The target was a DUF5655 domain-containing protein from Desulfovibrio. Its site consisted of strands bearing both charged and nonpolar side chains, together with neighboring loops.

Target sequence: MNNSQQEFEAFLQAWEEDQLKLKPYCLKLYETLKQNQQIIFDYKARPNVSYSLRASFTQAKGKFSSRPLFVLLDIIDDEPESRWLSVCFYADMINDQDELGDFVPKGLLGEDALCFNLDEENANLLEYVVKRLNEAINNAK

The starting design was a 66-residue minibinder with three helices: REERRRRVEELIEREEELIAEADDISLEELRERAEKIIKEARELFAAAFREQLYDFLEEEIERRAR

Predicted starting complex, target first:
């Protein structure tokens, strides 16, 4: 486990239940990523703004191997008692059939990107985003 | 909605101006202008946009510290 991953896990342990109660959604997304041991993380903590987790593969070989990440998991902390999540993918790494994502202004590193905002209790949306996450993992190998 | 699209376009333009002017302004001014853009990006649910602007700001801070 690298230093970024250790720091993110320490943040998760310190995250106490808040008004939106979205920590379990974050844990689900993180556990999905953690199951693949070839995925590595870059974590950036910006208290009162965001806690960002970026994931990549150590030995990506495919069509998208020049990209430095395949997903951005962003925990929004502007109101620390009401944290919510934004999950951002490159648009061409997922199939957003139901058009639930929003295009990211200027994209992700200049390429078209879709974000999914988990800002209230919505188990169906979480399930949808987990499926998109698995698509991105498969494409990023 | 046209108003949201317009606000997003204005946000992008303001960021591009800031980046273009970054070498010509103080670090204090750069931070203040960047943080105002970042606050508005939060209101538009543009989290990845503001993360990338923070990355730029932090790189500028490091560059000027060398």
């Amino acid at each position: 486990m690298n230093n970024s991953q250790q720091e993110f896990e320490a943040f998760l342990q310190a995250w106490e239940e808040d008004q939106l109660k979205l920590k379990p959604y974050c844990l689900k997304l993180y556990e999905t990523l953690k199951q693949n041991q070839q995925i590595i993380f870059d974590y950036k903590a910006r208290p009162n703004v965001s806690y960002s987790l970026r994931a990549s593969f150590t030995q990506a070989k495919g069509k998208f191997s020049s990209r430095p990440l395949f997903v951005l998991l962003d925990i929004i902390d502007d109101e620390p008692e009401s944290r919510w999540l934004s999950v951002c993918f490159y648009a061409d790494m997922i199939n957003d059939q139901d058009e639930l994502g929003d295009f990211v202004p200027k994209g992700l590193l200049g390429e078209d990107a879709l974000c999914f905002n988990l800002d209230e209790e919505n188990a169906n949306l979480l399930e949808y985003v987990v499926k998109r996450l698995n698509e991105a993992i498969n494409n990023a190998k | 909605r046209e108003e949201r699209r317009r606000r997003v376009e204005e946000l992008i333009e303001r960021e591009e101006e800031l980046i273009a002017e970054a070498d010509d302004i103080s670090l204090e001014e750069l931070r203040e202008r960047a943080e105002k853009i970042i606050k508005e990006a939060r209101e538009l649910f543009a989290a990845a946009f503001r993360e990338q602007l923070y990355d730029f700001l932090e790189e500028e801070i490091e560059r000027r510290a060398r």

All structures and effects on binding described here came from a prediction model, and none from laboratory measurement. Each round changed the baseline, the best binder up to that point.

## Round 1: D55N/E58D

In binder helix 3, Asp55 formed salt bridges with target Arg46 and Arg54, and Glu58 with Arg46. After D55N/E58D, predicted binding was about the same, and the baseline stayed. Asn55 hydrogen-bonded to target Arg46 and Asp58 kept the salt bridge, suggesting some tolerance for polar substitutes here.

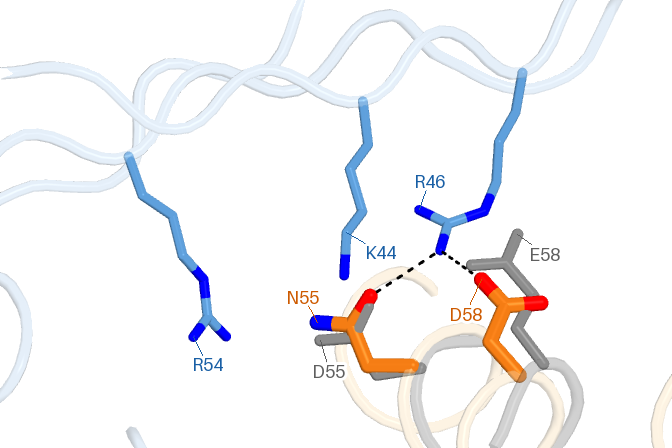
D55N/E58D near target Lys44, Arg46 and Arg54, with old side chains gray, new ones orange and target residues blue. Dashes in these pictures mark polar contacts in a single prediction; a bond that most other predictions lack is treated as absent in the text.

## Round 2: A48F/Y54I

Binder Ala48, in helix 3, lay against target Cys88 and Val104, while Tyr54 rested on target Arg46 and Val49. A48F/Y54I was a far poorer predicted binder and was dropped. It could not be placed reliably on the target. Phenylalanine may have crowded the space around position 48, though losing the tyrosine could also have mattered.

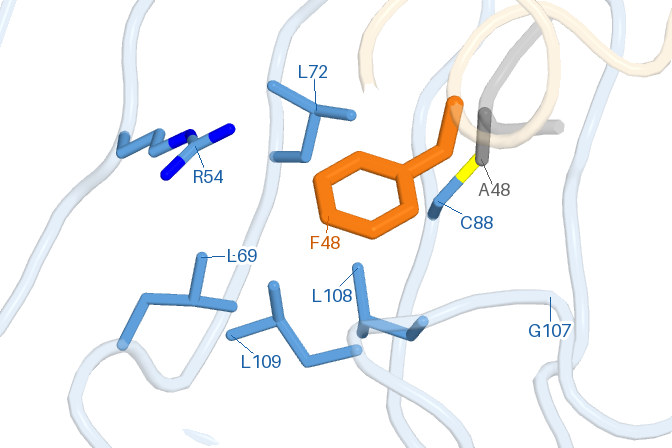
A48F amid target Leu72, Cys88, Gly107 and Leu108.

## Round 3: A46L/E58P

A46L/E58P replaced the helix 3 alanine touching target Pro105 and the glutamate paired with target Arg46. Predicted binding was weaker, so neither was kept. Leu46 met target Val104 instead, Pro58 had no lasting partner, and binder Glu15 lost its salt bridge to target Lys106. Proline removed a charge and probably strained the helix.

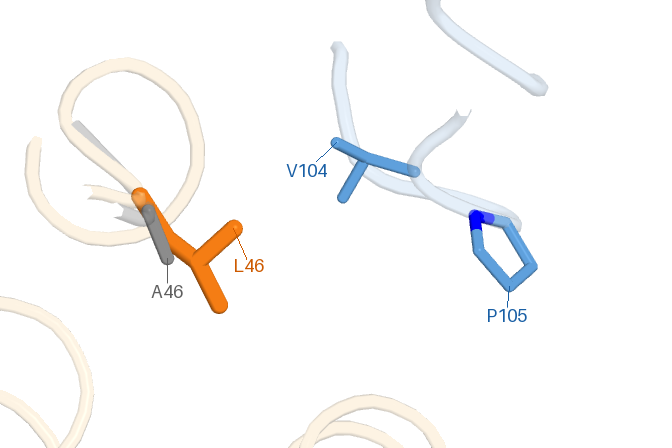
A46L beside target Val104 and Pro105.

## Round 4: I12K/I38R

Binder Ile12, in helix 1, contacted target Pro105 and Lys106; Ile38, in helix 2, had no regular target partner. I12K/I38R was predicted to bind far more weakly and was discarded. No dependable complex emerged. Lys12 may have repelled target Lys106, or the new charges may have disturbed the binder's fold.

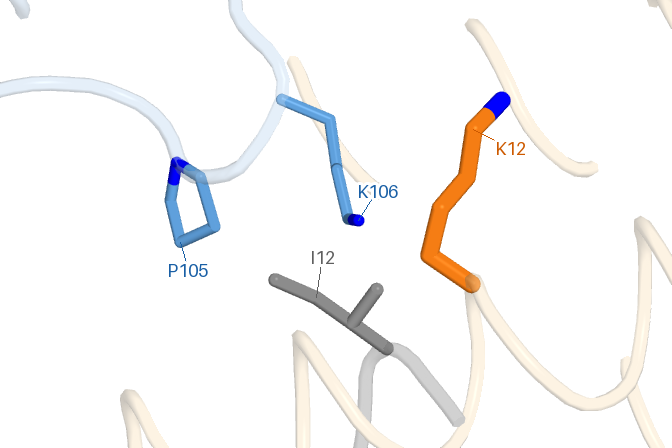
I12K beside target Pro105 and Lys106.

## Round 5: E16S/R50L/Q52S/Y54R

Binder Glu16, in helix 1, grazed target Lys106. In helix 3, Arg50 bonded to target Asp78 and the Val49 backbone, Gln52 to the target's Gly107 and Leu109 backbone, and Tyr54 covered target Arg46 and Val49. E16S/R50L/Q52S/Y54R made predicted binding much weaker and was rejected. Its placement was uncertain, perhaps because several polar links vanished together.

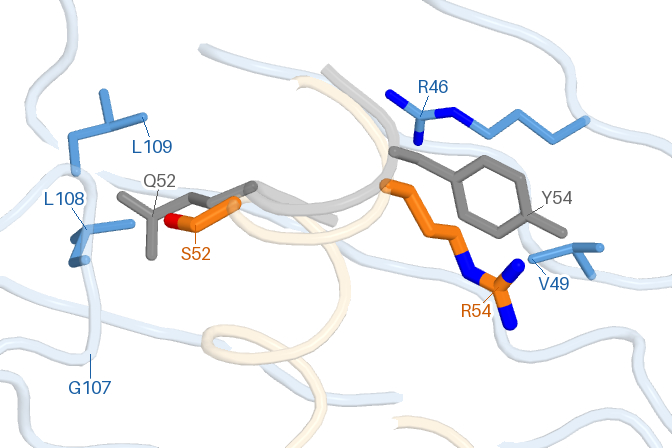
Q52S and Y54R with target Arg46, Val49, Gly107 and Leu109.

## Round 6: R50Q/Q52E

R50Q/Q52E changed binder Arg50, the partner of target Asp78, and Gln52, which hydrogen-bonded to the target's loop backbone. The result was a much poorer predicted binder, and the baseline stood. No clear binding arrangement was found. Gln50 lacked the charge for a salt bridge, and Glu52 could not donate hydrogen bonds to backbone oxygens; either might have been responsible.

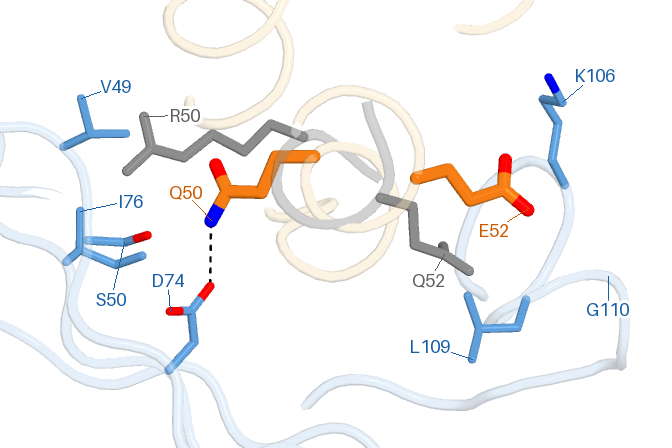
R50Q/Q52E near target Val49, Asp74, Leu109 and Gly110.

## Round 7: A47I/F49L

In binder helix 3, Ala47 only brushed target Asp74, Ile76 and Ser86, while Phe49 leaned on target Pro105 and Lys106. With A47I/F49L, predicted binding was stronger, and this became the baseline. Ile47 settled against the residues alanine had brushed, plus target Trp84, and Leu49 met target Gly107. The branched side chain plausibly filled spare room over the strands, although neither change was tried alone.

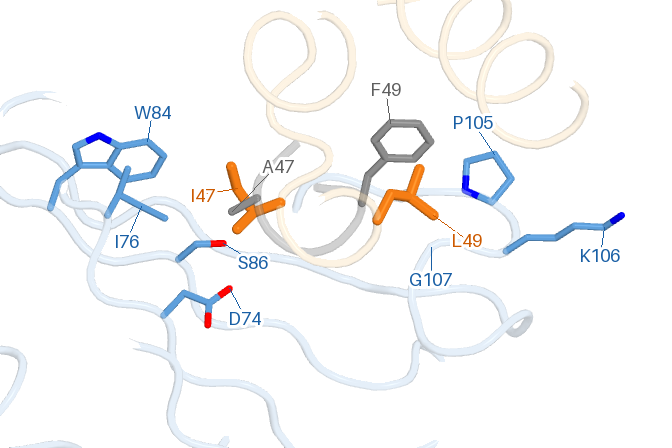
A47I/F49L with target Ile76, Trp84, Ser86 and Gly107.

## Round 8: R4I/Y54I

Binder Arg4, in helix 1, lay against target Asp102, and Tyr54 against target Arg46 and Val49. R4I/Y54I was predicted to bind more weakly and was set aside. Ile4 made no sustained contact, and Ile54 reached only target Arg46. Both replacements were probably too short to cover the same surface.

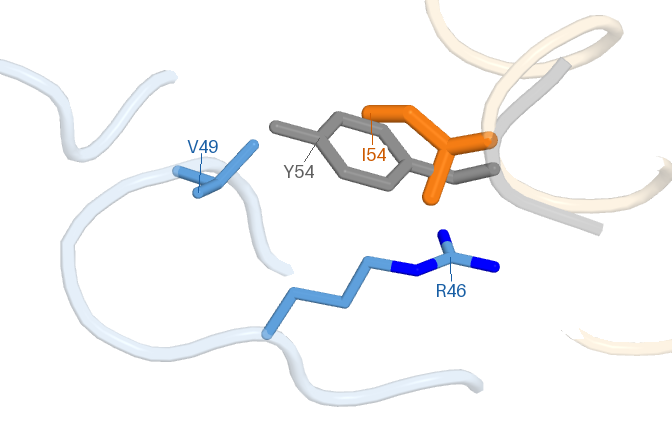
Y54I beside target Arg46 and Val49.

## Round 9: R1H/E51Y

Binder Arg1, at the chain's start, had no steady partner. Glu51, in helix 3, formed salt bridges with target Arg46 and Arg54 and a hydrogen bond with Ser50, despite lying near Asp74. Predicted binding fell sharply with R1H/E51Y, which was not retained. His1 stayed free, while Tyr51 touched target Ser52 and Leu72 and hydrogen-bonded to Arg54. These contacts apparently could not replace the lost charge pairing.

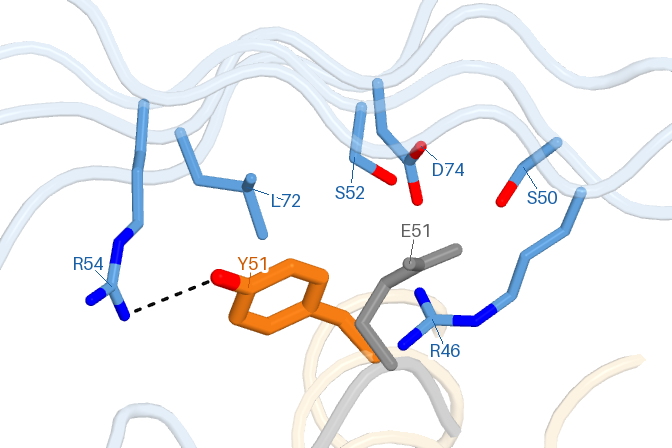
E51Y among target Arg46, Ser52, Arg54 and Leu72.

## Round 10: A48L/E51Q

Binder Ala48 now touched target Leu108, and Glu51 still paired with target Arg46 and Arg54. A48L/E51Q was a poorer predicted binder, leaving the baseline unchanged. Leu48 contacted target Cys88, Gly107, Leu108 and Cys115, while Gln51 hydrogen-bonded to target Arg46 and Ser52. The missing salt bridges may have outweighed the added packing, or leucine may have displaced its neighbors.

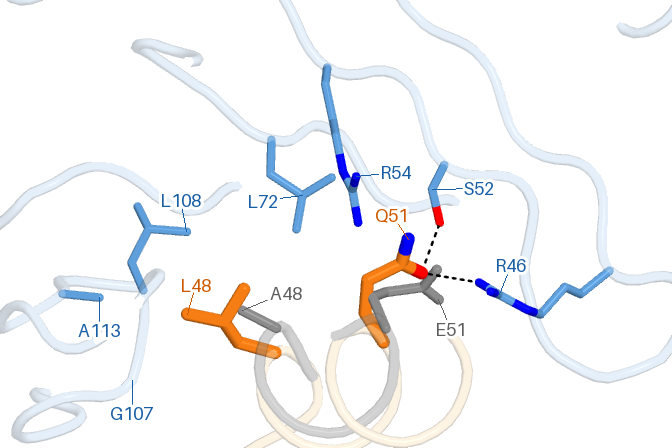
A48L/E51Q with target Arg46, Ser52, Gly107 and Leu108.

## Round 11: R5F/E16R/R50Y/E51I

In binder helix 1, Arg5 touched target Phe103 and Glu16 paired with target Lys106; in helix 3, Arg50 and Glu51 engaged target Asp78 and the target arginines, respectively. R5F/E16R/R50Y/E51I was predicted to bind much more weakly and was abandoned. The model gave no trustworthy complex, plausibly because complementary charges were removed or reversed.

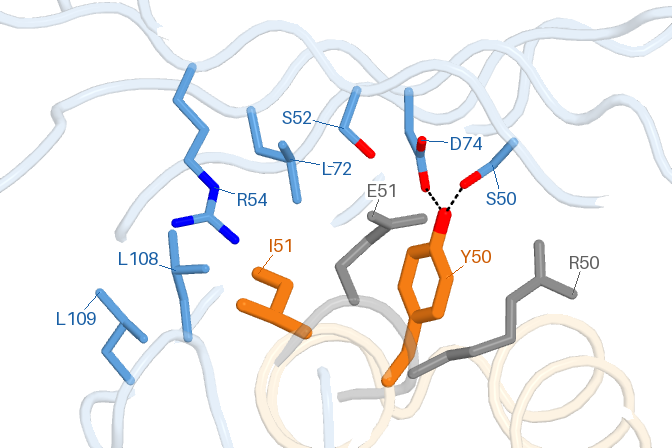
R50Y and E51I near target Ser52, Arg54, Leu72 and Asp74.

## Round 12: R5V/R50K

R5V/R50K changed the binder arginine resting on target Phe103 and the one bonded to target Asp78 and the Val49 backbone. The variant was predicted to bind more tightly and became the baseline. Val5 touched target Phe103 and Pro105, a suitably nonpolar pair. Lys50 hydrogen-bonded to target Ser52 and formed a salt bridge with Asp74, though it lay near Arg46. It may have offset the repulsion between target Asp74 and binder Glu51, but Val5 could also have contributed.

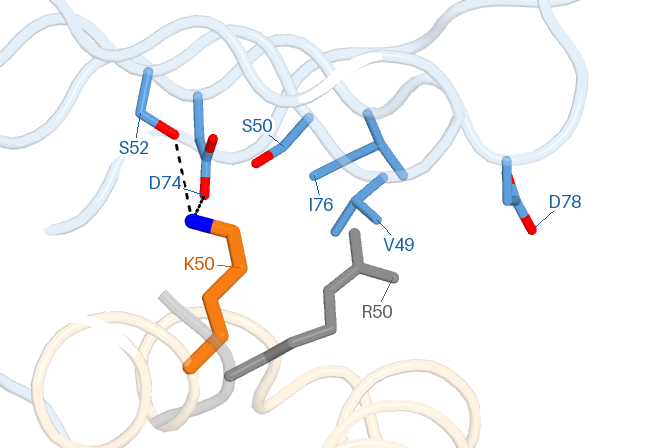
R50K with target Ser52, Asp74 and Asp78.

## Round 13: E9K/L49F/K50Y/D55T

Binder Glu9, in helix 1, touched target Pro105. Leu49 shared a backbone hydrogen bond with target Gly107, while Lys50 and Asp55 paired with target Asp74 and Arg54, respectively. Under E9K/L49F/K50Y/D55T, predicted binding was far weaker, and the changes were dropped. The binder's position was unresolved. Lost salt bridges were a possible cause, but no single change could be blamed.

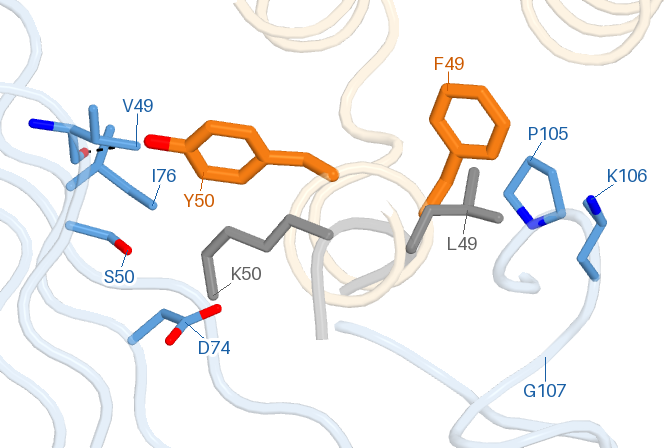
L49F and K50Y near target Asp74, Pro105 and Gly107.

## Round 14: V5W/R42Y/A46F/Y54L

Binder Val5 contacted target Phe103 and Pro105, and Arg42, in helix 2, paired with target Asp78. Ala46 met target Val104, and Tyr54 target Arg46 and Val49. V5W/R42Y/A46F/Y54L was a far poorer predicted binder and was rejected. Tyr42 gained target Ile76 and Phe46 gained target Gly107, but Trp5 scarcely reached target Phe103 and Leu54 lost target Val49. Binder Arg4 and Glu9 also lost contacts, suggesting that the added bulk pushed helix 1 away.

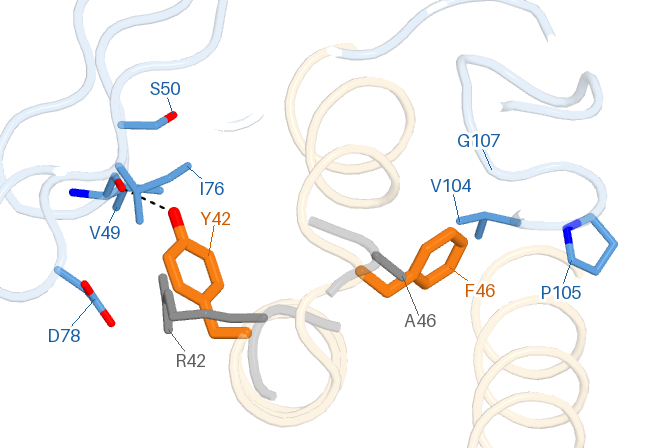
R42Y and A46F with target Ile76, Asp78, Val104 and Gly107.

## Round 15: K50E/E58F

Binder Lys50 bonded to target Ser52 and Asp74, and Glu58 to target Arg46. K50E/E58F left predicted binding much weaker and was not adopted. Neither new residue held a target contact. Beyond the lost salt bridges, Glu50 was probably repelled by target Asp74.

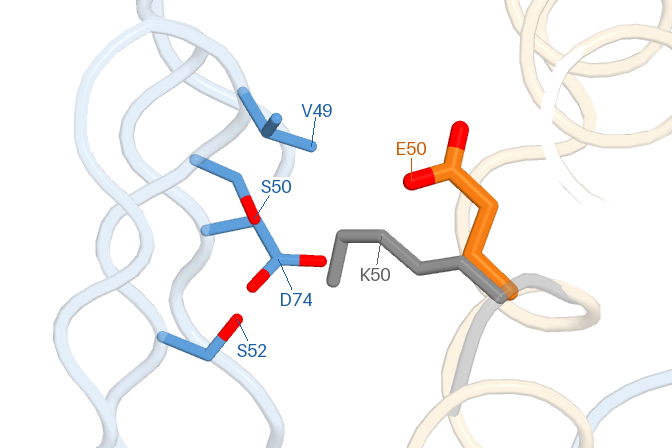
K50E near target Ser50, Ser52 and Asp74.

## Round 16: E16W/E51Q

Binder Glu16 paired with target Lys106, while Glu51 paired with target Arg46 and Arg54 and touched Leu72 and Leu109. E16W/E51Q was predicted to bind far more weakly, so the baseline remained. No reliable placement was obtained. Glutamine nearly preserved glutamate's shape, so lost charge seemed a likely factor, though Trp16 added bulk as well.

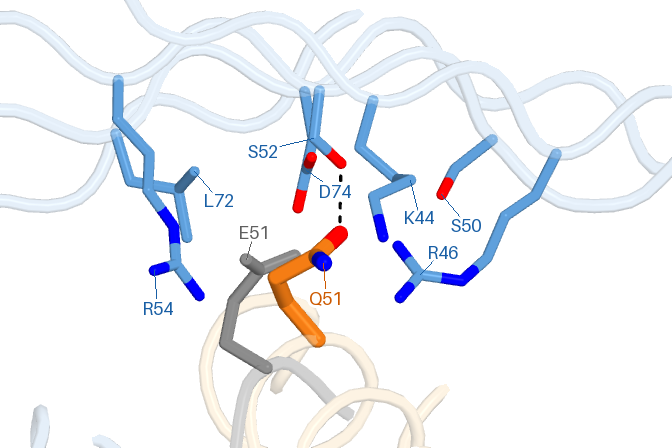
E51Q among target Arg46, Arg54, Leu72 and Asp74.

## Round 17: I12V/R42L/A48S/E58D

Binder Ile12 touched target Lys106, and Ala48 target Cys88; Arg42 and Glu58 paired with target Asp78 and Arg46, respectively. I12V/R42L/A48S/E58D was a better predicted binder and became the baseline. Val12 and Asp58 kept their partners. Leu42 gave up the salt bridge but lay against target Asp78 and Trp84, while Ser48 stayed by target Cys88 and hydrogen-bonded to the Gly107 backbone. The new nonpolar contact and the small hydroxyl group may both have helped.

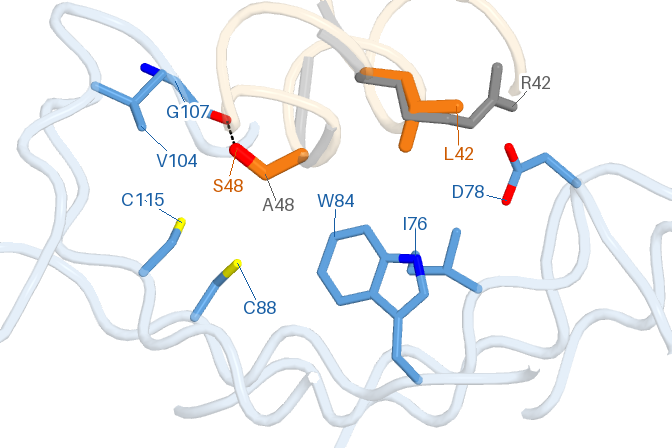
R42L and A48S with target Asp78, Trp84, Cys88 and Gly107.

## The resulting design

Round 17 gave the best design overall, a far better predicted binder than the start, with a confidently modelled interface. It carried R5V/I12V/R42L/A47I/A48S/F49L/R50K/E58D.

Final sequence: REERVRRVEELVEREEELIAEADDISLEELRERAEKIIKEALELFAISLKEQLYDFLDEEIERRAR

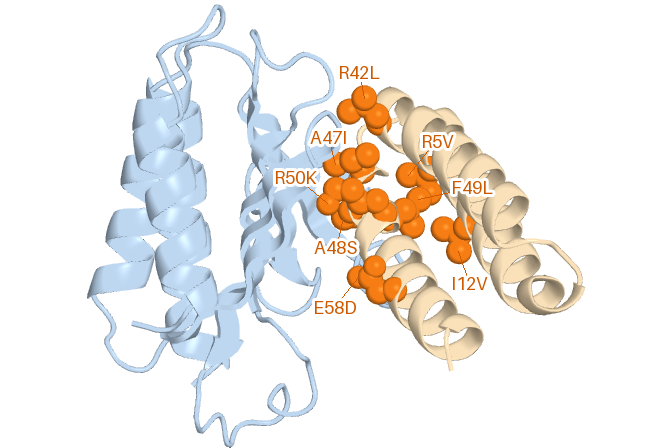
The final complex, with the target pale blue, the binder pale orange and side chains that differ from the start as orange spheres.

## What the predictions favored

Binder helix 3 carried most of the interface. The predictions favored a positive residue at 50, with lysine facing target Asp74, beside a glutamate at 51 facing target Arg54. Acidic residues at 55 and 58 matched target Lys44, Arg46 and Arg54, although asparagine at 55 was tolerated. Tyr54 covered target Arg46 and Val49, and Gln52 reached the target's loop backbone.

Moderate nonpolar side chains suited binder positions 42, 47 and 49, near target Trp84, Ile76 and Gly107, respectively, while small ones suited 46 and 48. In helix 1, valines at 5 and 12 lay along the target's Phe103 to Lys106 stretch, flanked by Arg4 at target Asp102 and Glu16 at target Lys106.

The predictions argued against removing the charges at binder positions 16, 50 and 51, adding bulk at 46 or 48, replacing Gln52 or Tyr54, and placing lysine at 12 or proline at 58. Because changes always came in groups, these preferences remained inferences, best supported where several rounds agreed.